The target is a RimI-like enzyme from Sphingomonas, annotated as a ribosomal protein S18 acetylase.

Target sequence: MTYPPTALRPAVGDDRPALIDLLRRSWLRTWAPALPFDTVRVFVEQDPVTAYVSTHWAEFMVAARAGSIVGVLHVVGDCILSIEVDPRALRSGIGTDLLAHAEQQVGQSHGSARLEVRVFNRDALAFYRHHGWTEAERYTAMECGSPVETIALVKALDRRPTGFDAPSR

Its site is mostly helical, with nonpolar Leu28, Pro33, Phe37 and Val44 among charged residues such as Arg25 and Arg29.

The starting binder has 71 residues: MAENWTAEELLEALKKIFERYKKAAKKKGKKKKKKKSGLVFSKKDQKIYNAALDQYEKNPEAREAFYAALL

Predicted complex (target, then binder):
């Protein structure tokens, strides 16, 4: 066992290029093969990841290993908007650590959390189901101009608050 | 060593795959409005795509060439 490889921390502005790179690679690895070719071209042409990161980076938590960003989490209110792990780091439990952090963060203020998964992303569906998330509804969303069946997942959390002085951690 | 393609060979194979899909998409759009939009990668093409992505994720300069091949 060497030095612990992963720490969670708030994003800083200098993380933006690495976050853009991570989110582009995640989309191209996971989503692109399941989508029509024209959708992939629109993604590359319009580069929605750069706009997303540029707008929201200050709301991210990152997972860092040896100075490299290997994961990202974006939570707003009761919604987990994004959890992404560098495809090359998937074997290391980073996704589980990010999800646990997100559930604790949401649970401080809400009794449940929600997120969306595209139906074609079977690994993500299995991951969330393994962690106790259940389907609330399905609908069609748009991804780079293409309709994509989408599942809203929810999870009930321990309500209320460890916001008073909790036992030490 | 059936899968010892170089990064250059993978990039060339990827470009040929994408040219094929561009031509197929153009024919569909030119003729009619289709019920389904576009074509997805075959499993064979997915393997080449993933191998190319693996090769170019390791090298930032090659990433730009990979992205350019998608356009």
């Amino acid at each position: 066992m060497t030095y612990p490889p992963t720490a969670l921390r708030p994003a800083v502005g200098d993380d933006r290029p690495a976050l853009i790179d991570l989110l582009r690679r995640s989309w191209l690895r996971t989503w692109a093969p399941a989508l029509p070719f024209d959708t992939v071209r629109v993604f590359v042409e319009q580069d929605p990841v750069t706009a997303y990161v540029s707008t929201h980076w200050a709301e991210f938590m990152v997972a860092a290993r040896a100075g490299s960003i290997v994961g990202v989490l974006h939570v707003v209110g009761d919604c987990i908007l994004s959890i992404e792990v560098d495809p090359r780091a998937l074997r290391s439990g980073i996704g589980t650590d990010l999800l646990a952090h997100a559930e604790q963060q949401v649970g401080q203020s809400h009794g449940s959390a929600r997120l969306e998964v595209r139906v074609f992303n079977r690994d993500a569906l299995a991951f969330y189901r393994h962690h106790g998330w259940t389907e609330a509804e399905r609908y069609t969303a748009m991804e780079c101009g293409s309709p994509v069946e989408t599942i809203a997942l929810v999870k009930a959390l321990d309500r209320r608050p460890t916001g008073f002085d909790a036992p030490s951690r | 060593m059936a899968e010892n393609w170089t990064a250059e060979e993978l990039l060339e194979a990827l470009k040929k795959i994408f040219e094929r899909y561009k031509k197929a998409a153009k024919k569909k759009g030119k003729k009619k409005k289709k019920k389904k939009s576009g074509l997805v990668f075959s499993k064979k093409d997915q393997k080449i795509y993933n191998a190319a992505l693996d090769q170019y994720e390791k090298n930032p300069e090659a990433r730009e060439a990979f992205y350019a091949a998608l356009l």

All structures and binding effects here are computed, not measured, and may be mistaken. Each candidate alters the reference, the best binder so far.

## Position 46

Binder Gln46 rests against target Pro33. Is glutamine 46 to tyrosine a good idea for binding?

Predicted binding holds about steady, so the reference stays. Tyrosine touches the same proline, apparently adding little.

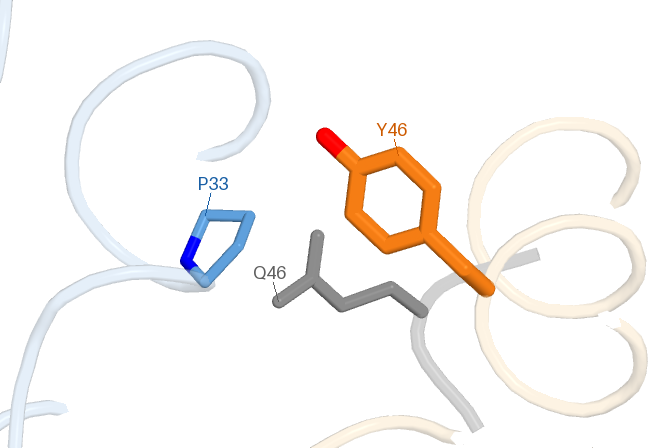
Glutamine 46 to tyrosine near Pro33, with the old side chain gray, the new one orange and target residues blue. The close-ups each come from a single predicted structure, whose polar contacts are dashed; the text counts only contacts that most of the models share.

## Position 53

Binder Leu53 lies against target Leu28 and Arg29. Does leucine 53 to alanine gain or lose affinity?

It loses predicted affinity and is dropped. No reliable pose emerges; a methyl group probably leaves this space underfilled.

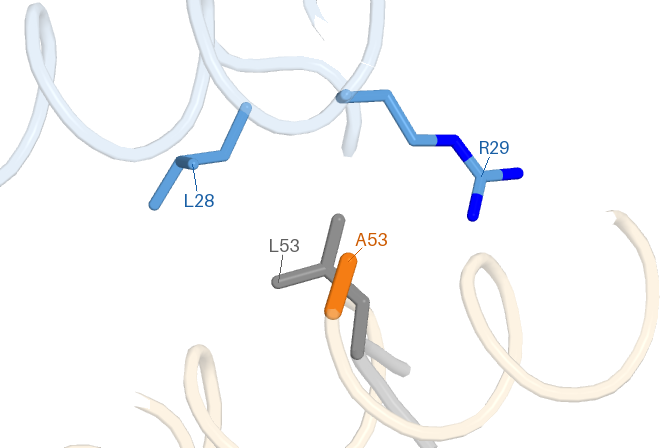
Leucine 53 to alanine near target Leu28 and Arg29.

## Position 41

Binder loop residue Phe41 grazes target Pro33. Would you expect phenylalanine 41 to leucine to destabilise the complex?

No, the modelled complex is stabilised, and this becomes the reference. Leucine makes no lasting target contact, but binder Val40 reaches target Pro36, and binder Gln46 and Glu57 gain hydrogen bonds to target Pro33 and Arg88. The smaller residue may let its neighbours settle.

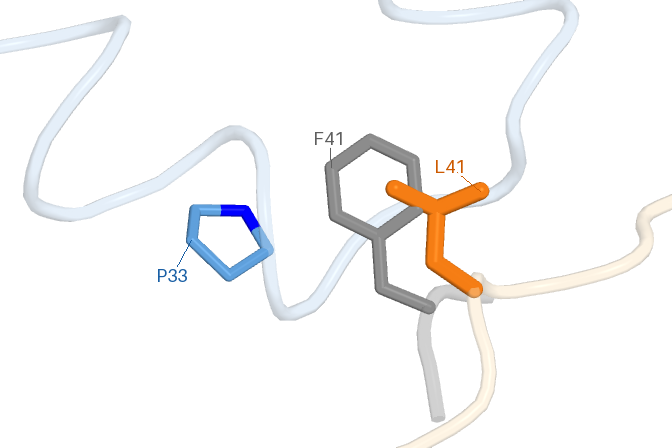
Phenylalanine 41 to leucine near target Pro33.

## Position 66

Binder Phe66 contacts target Leu28. True or false: phenylalanine 66 to aspartate costs binding?

True, predicted binding falls sharply, and the reference stands. No dependable pose is found. Losing the ring and adding charge probably disrupts nonpolar packing.

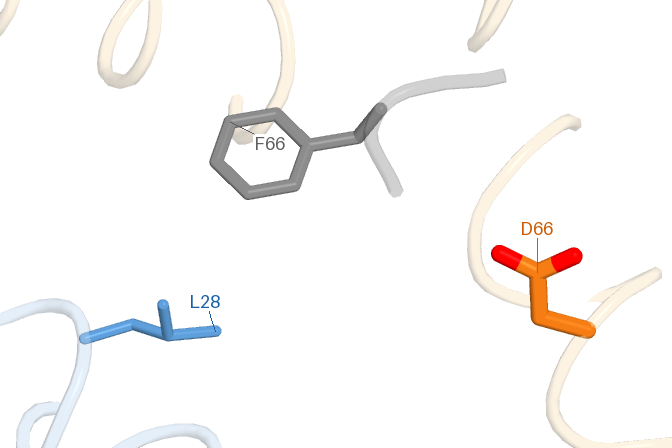
Phenylalanine 66 to aspartate near target Leu28, overlaid on the earlier pose.

## Positions 21, 57 and 70

Binder Tyr21 touches target Phe37, binder Glu57 engages target Arg25, Arg29 and Arg88, and binder Leu70 meets target Val44. Should I worry about combining tyrosine 21 to phenylalanine, glutamate 57 to serine and leucine 70 to glutamate?

Yes, predicted binding is far worse, so none is kept. The pose is uncertain. Removing a salt bridge and placing charge beside valine are both plausible causes.

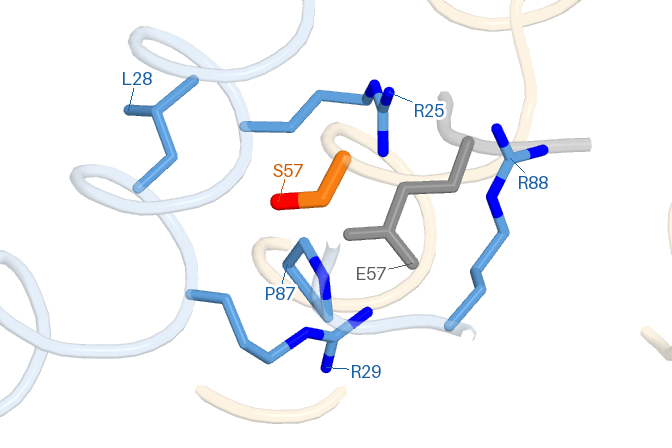
Glutamate 57 to serine near target Arg25, Arg29 and Arg88, overlaid on the earlier pose.

## Position 18

Binder Phe18 sits against target Phe37. How does phenylalanine 18 to aspartate alter recognition?

Modelled recognition worsens, and the candidate is rejected. Aspartate still touches target Phe37 and forms a salt bridge with target Arg41, which seemingly cannot replace the ring's packing.

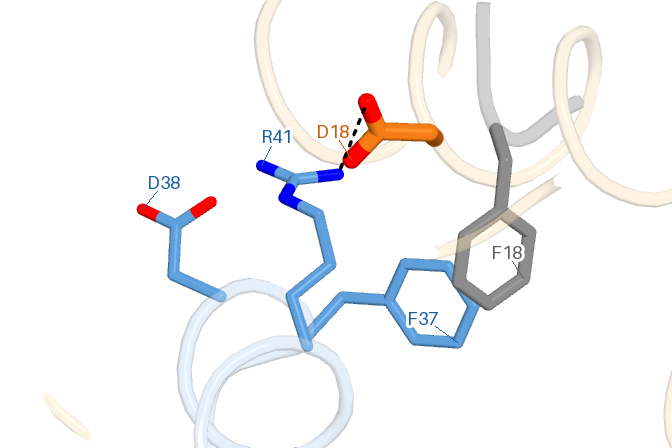
Phenylalanine 18 to aspartate near target Phe37 and Arg41.

## Position 53 again

With binder Leu53 against target Leu28 and Arg29, is leucine 53 to phenylalanine a good or bad idea?

A good one: predicted affinity rises, giving a new reference. The ring keeps both contacts and adds target Arg25, probably covering the arginines' nonpolar stems better. Binder Glu57 switches its salt bridge from target Arg29 to Arg25.

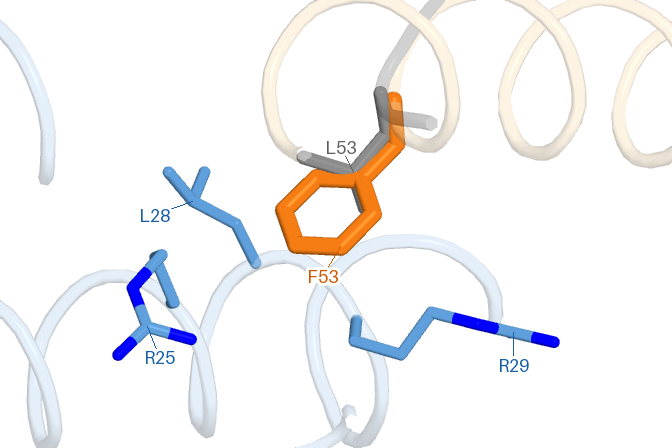
Leucine 53 to phenylalanine near target Arg25, Leu28 and Arg29.

## Position 67

Binder Tyr67 leans on target Leu28. Does tyrosine 67 to leucine gain or lose affinity?

Neither; computed affinity is about the same, and the reference stays. Leucine meets target Val44 instead, apparently an even trade of nonpolar contacts.

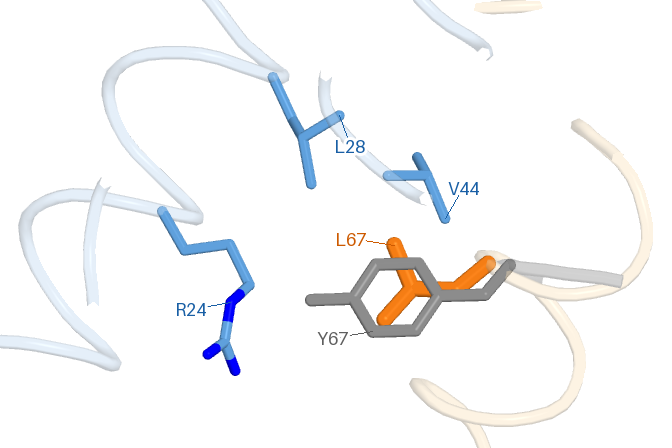
Tyrosine 67 to leucine near target Leu28 and Val44.

## Positions 15, 18 and 40

Binder Lys15 has no regular target partner, binder Phe18 touches target Phe37 and Arg41, and binder Val40 touches target Leu35 and Pro36. Would lysine 15 to aspartate, phenylalanine 18 to alanine and valine 40 to isoleucine destabilise the complex?

Yes, the modelled complex is less stable, and all are discarded. Isoleucine adds target Ala34, but alanine loses target Arg41 and three binder residues leave target Phe37. Thinner packing there may be responsible, though no substitution is isolated.

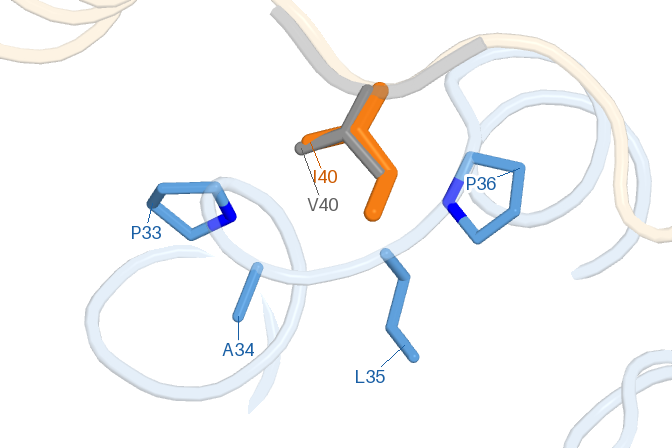
Valine 40 to isoleucine near target Ala34, Leu35 and Pro36.

## Position 66 again

Binder Phe66 now only brushes target Leu28. True or false: phenylalanine 66 to methionine costs binding?

True, the predicted loss is large, and phenylalanine stays. Methionine has no consistent target contact, and binder Ala25 and Leu39 leave target Phe37. Since aspartate also fares poorly, the ring may support the binder's own shape.

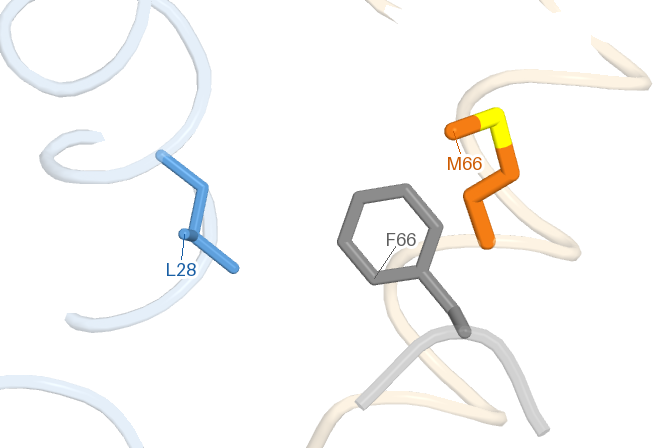
Phenylalanine 66 to methionine near target Leu28.

## Position 39

Binder Leu39 holds target Phe37 through packing and a backbone-to-backbone hydrogen bond. Should I worry about leucine 39 to phenylalanine?

Yes, predicted binding drops steeply, so leucine remains. The hydrogen bond survives but the packing disappears, suggesting that a ring fits poorly here.

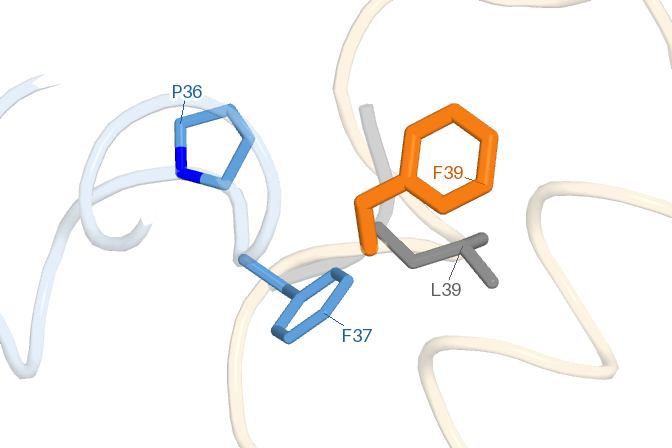
Leucine 39 to phenylalanine near target Pro36 and Phe37.

## Position 50

Binder Asn50 touches and hydrogen-bonds to target Arg29. How does asparagine 50 to glutamine alter recognition?

Modelled recognition is much worse, and the reference holds. Glutamine touches target Arg29 and Pro33 but loses the hydrogen bond; its extra carbon probably misplaces the amide.

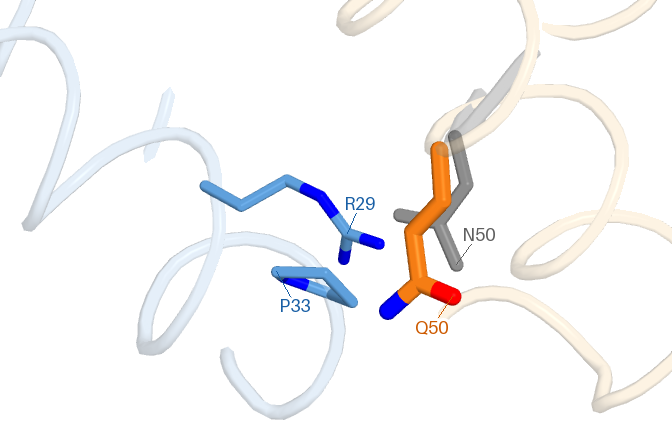
Asparagine 50 to glutamine near target Arg29 and Pro33.

## Positions 39, 56 and 71

Binder Leu39 holds target Phe37, binder Tyr56 touches target Arg25, and binder Leu71 contacts target Arg41, Val44 and Glu45. Is it wise to combine leucine 39 to tyrosine, tyrosine 56 to lysine and leucine 71 to phenylalanine?

No, predicted affinity falls greatly, and none is adopted. The binder shifts: its Tyr39 trades target Phe37 for Asp38 and Arg41, its Lys56 makes only glancing contacts, and its Phe71 reaches target Arg24, Leu28, Phe43 and Val44. A ring at 39 is again suspect, but blame cannot be divided.

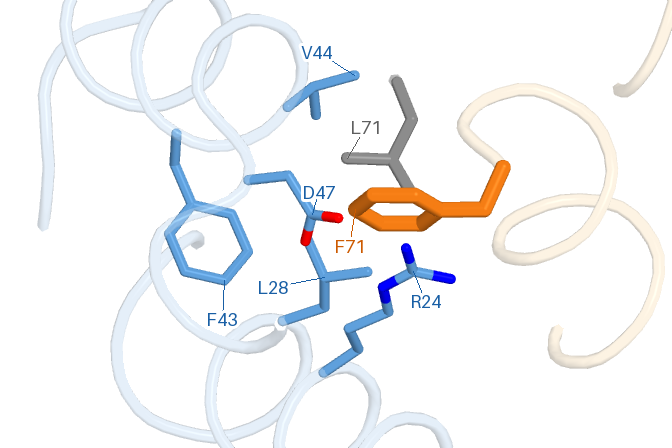
Leucine 71 to phenylalanine near target Arg24, Leu28, Phe43 and Val44, with the old binder overlaid on the new pose.

## Position 56

Binder Tyr56 lies against target Arg25. Does tyrosine 56 to phenylalanine gain or lose affinity?

It loses much predicted affinity and is set aside. The pose moves, and phenylalanine finds no stable target contact. The hydroxyl seems important, though the contacts do not show why.

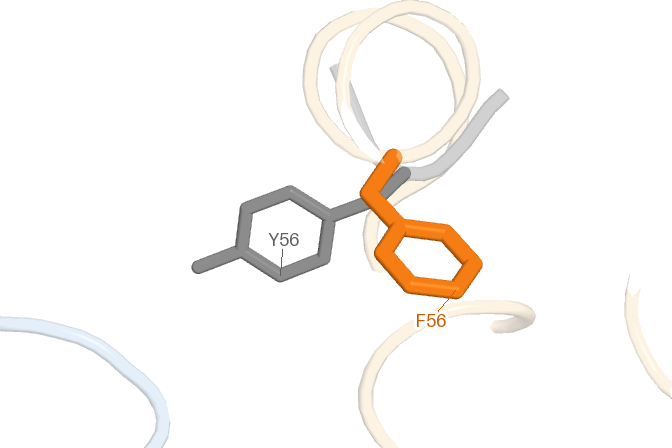
Tyrosine 56 to phenylalanine, with the old binder overlaid on the new pose.

## The ring at position 53

Binder Phe53 covers target Arg25, Leu28 and Arg29. Would you expect phenylalanine 53 to tyrosine to destabilise the complex?

Yes, computed stability declines, so phenylalanine stays. Tyrosine keeps those contacts and hydrogen-bonds to the backbone of target Arg25. Burying the hydroxyl may cost more than that bond returns.

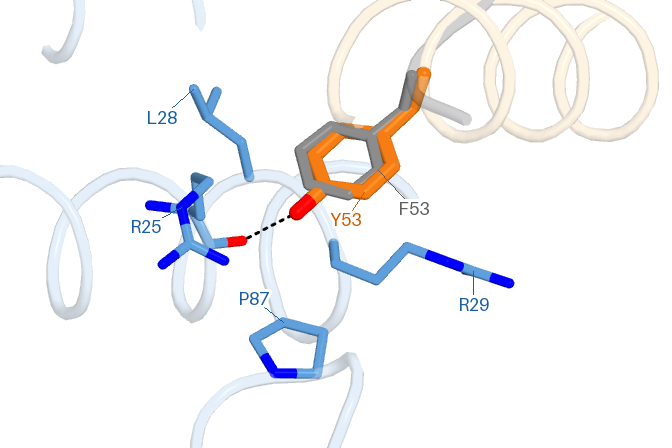
Phenylalanine 53 to tyrosine near target Arg25, Leu28 and Arg29.

## Positions 46, 65 and 67

Binder Gln46 touches target Pro33 and hydrogen-bonds to its backbone, binder Ala65 has no regular target partner, and binder Tyr67 touches target Leu28. True or false: glutamine 46 to lysine, alanine 65 to isoleucine and tyrosine 67 to leucine together cost binding?

False; predicted binding improves, and all three enter the reference. Lysine preserves both proline contacts, isoleucine stays off the target, and leucine meets target Val44. Binder Tyr56 gains target Leu28, and binder Glu57 bridges to target Arg29 as well as Arg25, which may explain the gain. Leu67 alone makes little difference, and neither companion is isolated.

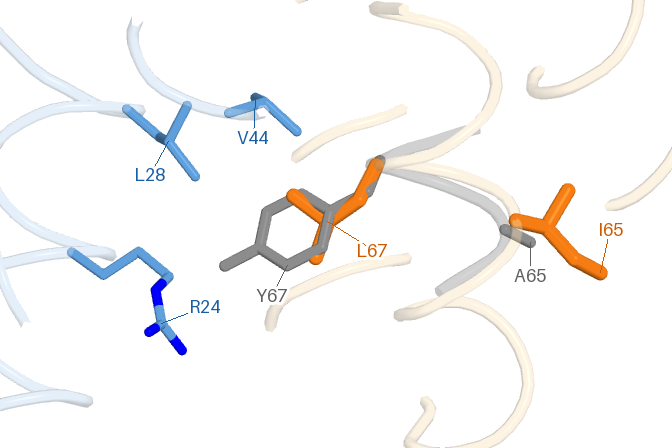
Tyrosine 67 to leucine and alanine 65 to isoleucine, with target Arg24, Leu28 and Val44.

## Positions 21, 25 and 67

Binder Tyr21 and Ala25 touch target Phe37, and binder Leu67 touches target Val44. Should I worry about tyrosine 21 to phenylalanine, alanine 25 to glutamate and leucine 67 to phenylalanine together?

Yes, predicted binding is much weaker, and the reference stands. Binder Phe21 keeps its contact and binder Phe67 turns to target Leu28, while binder Glu25 approaches target Asp38. Repulsion between those acids is a plausible, unproven cause.

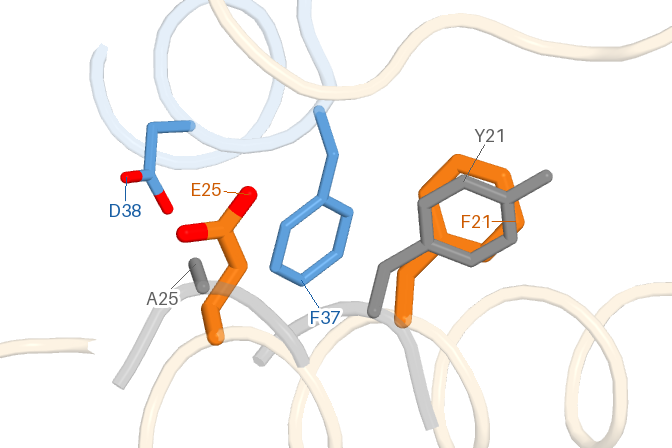
Alanine 25 to glutamate and tyrosine 21 to phenylalanine near target Phe37 and Asp38.

## Position 14

Binder Leu14 makes no sustained target contact. How does leucine 14 to phenylalanine alter recognition?

Modelled recognition worsens, so leucine is retained. Phenylalanine also stays off the target, yet binder Leu39 loses its packing against target Phe37 and binder Lys46 its hydrogen bond to target Pro33. Extra bulk may disturb the binder's fold.

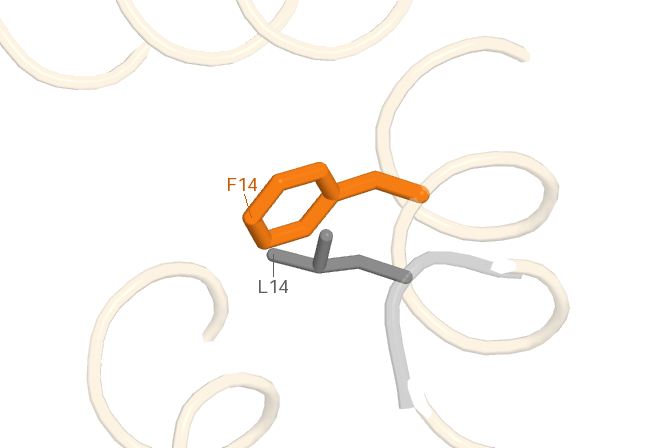
Leucine 14 to phenylalanine in the binder.

## What the target wants

The best design carries Leu41, Lys46, Phe53, Ile65 and Leu67. It is predicted to bind far better than the start, with a confidently modelled interface.

Its sequence: MAENWTAEELLEALKKIFERYKKAAKKKGKKKKKKKSGLVLSKKDKKIYNAAFDQYEKNPEAREIFLAALL

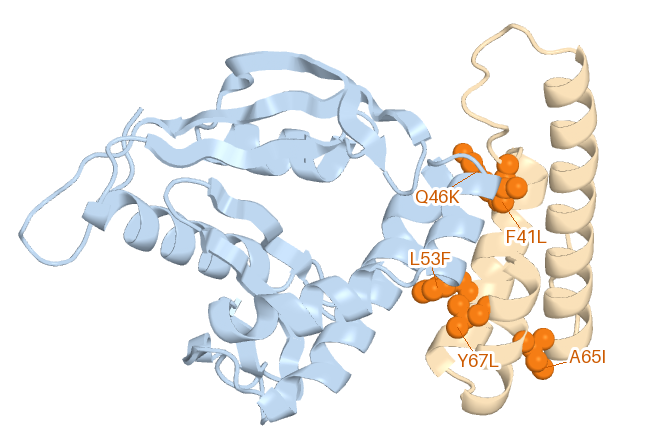
The final complex, with the target pale blue, the binder pale orange and changed side chains as orange spheres.

The predictions favor enclosing target Phe37 with binder Phe18, Tyr21, Ala25 and Leu39, the last also supplying a backbone hydrogen bond. Around target Arg25, Leu28 and Arg29, they favor phenylalanine at binder position 53, tyrosine at 56 and the short amide of Asn50, with acidic Asp54 and Glu57 forming salt bridges. Binder Lys46 and Tyr49 cover target Pro33, while leucines at binder positions 67, 70 and 71 meet target Val44.

Within the binder, the predictions favor keeping Leu14, Leu41 and Phe66, despite their scant target contact. They argue against rings at 39, small residues at 18 or 53, a hydroxyl on the ring at 53 and, less certainly, acids beside target Asp38 or Val44.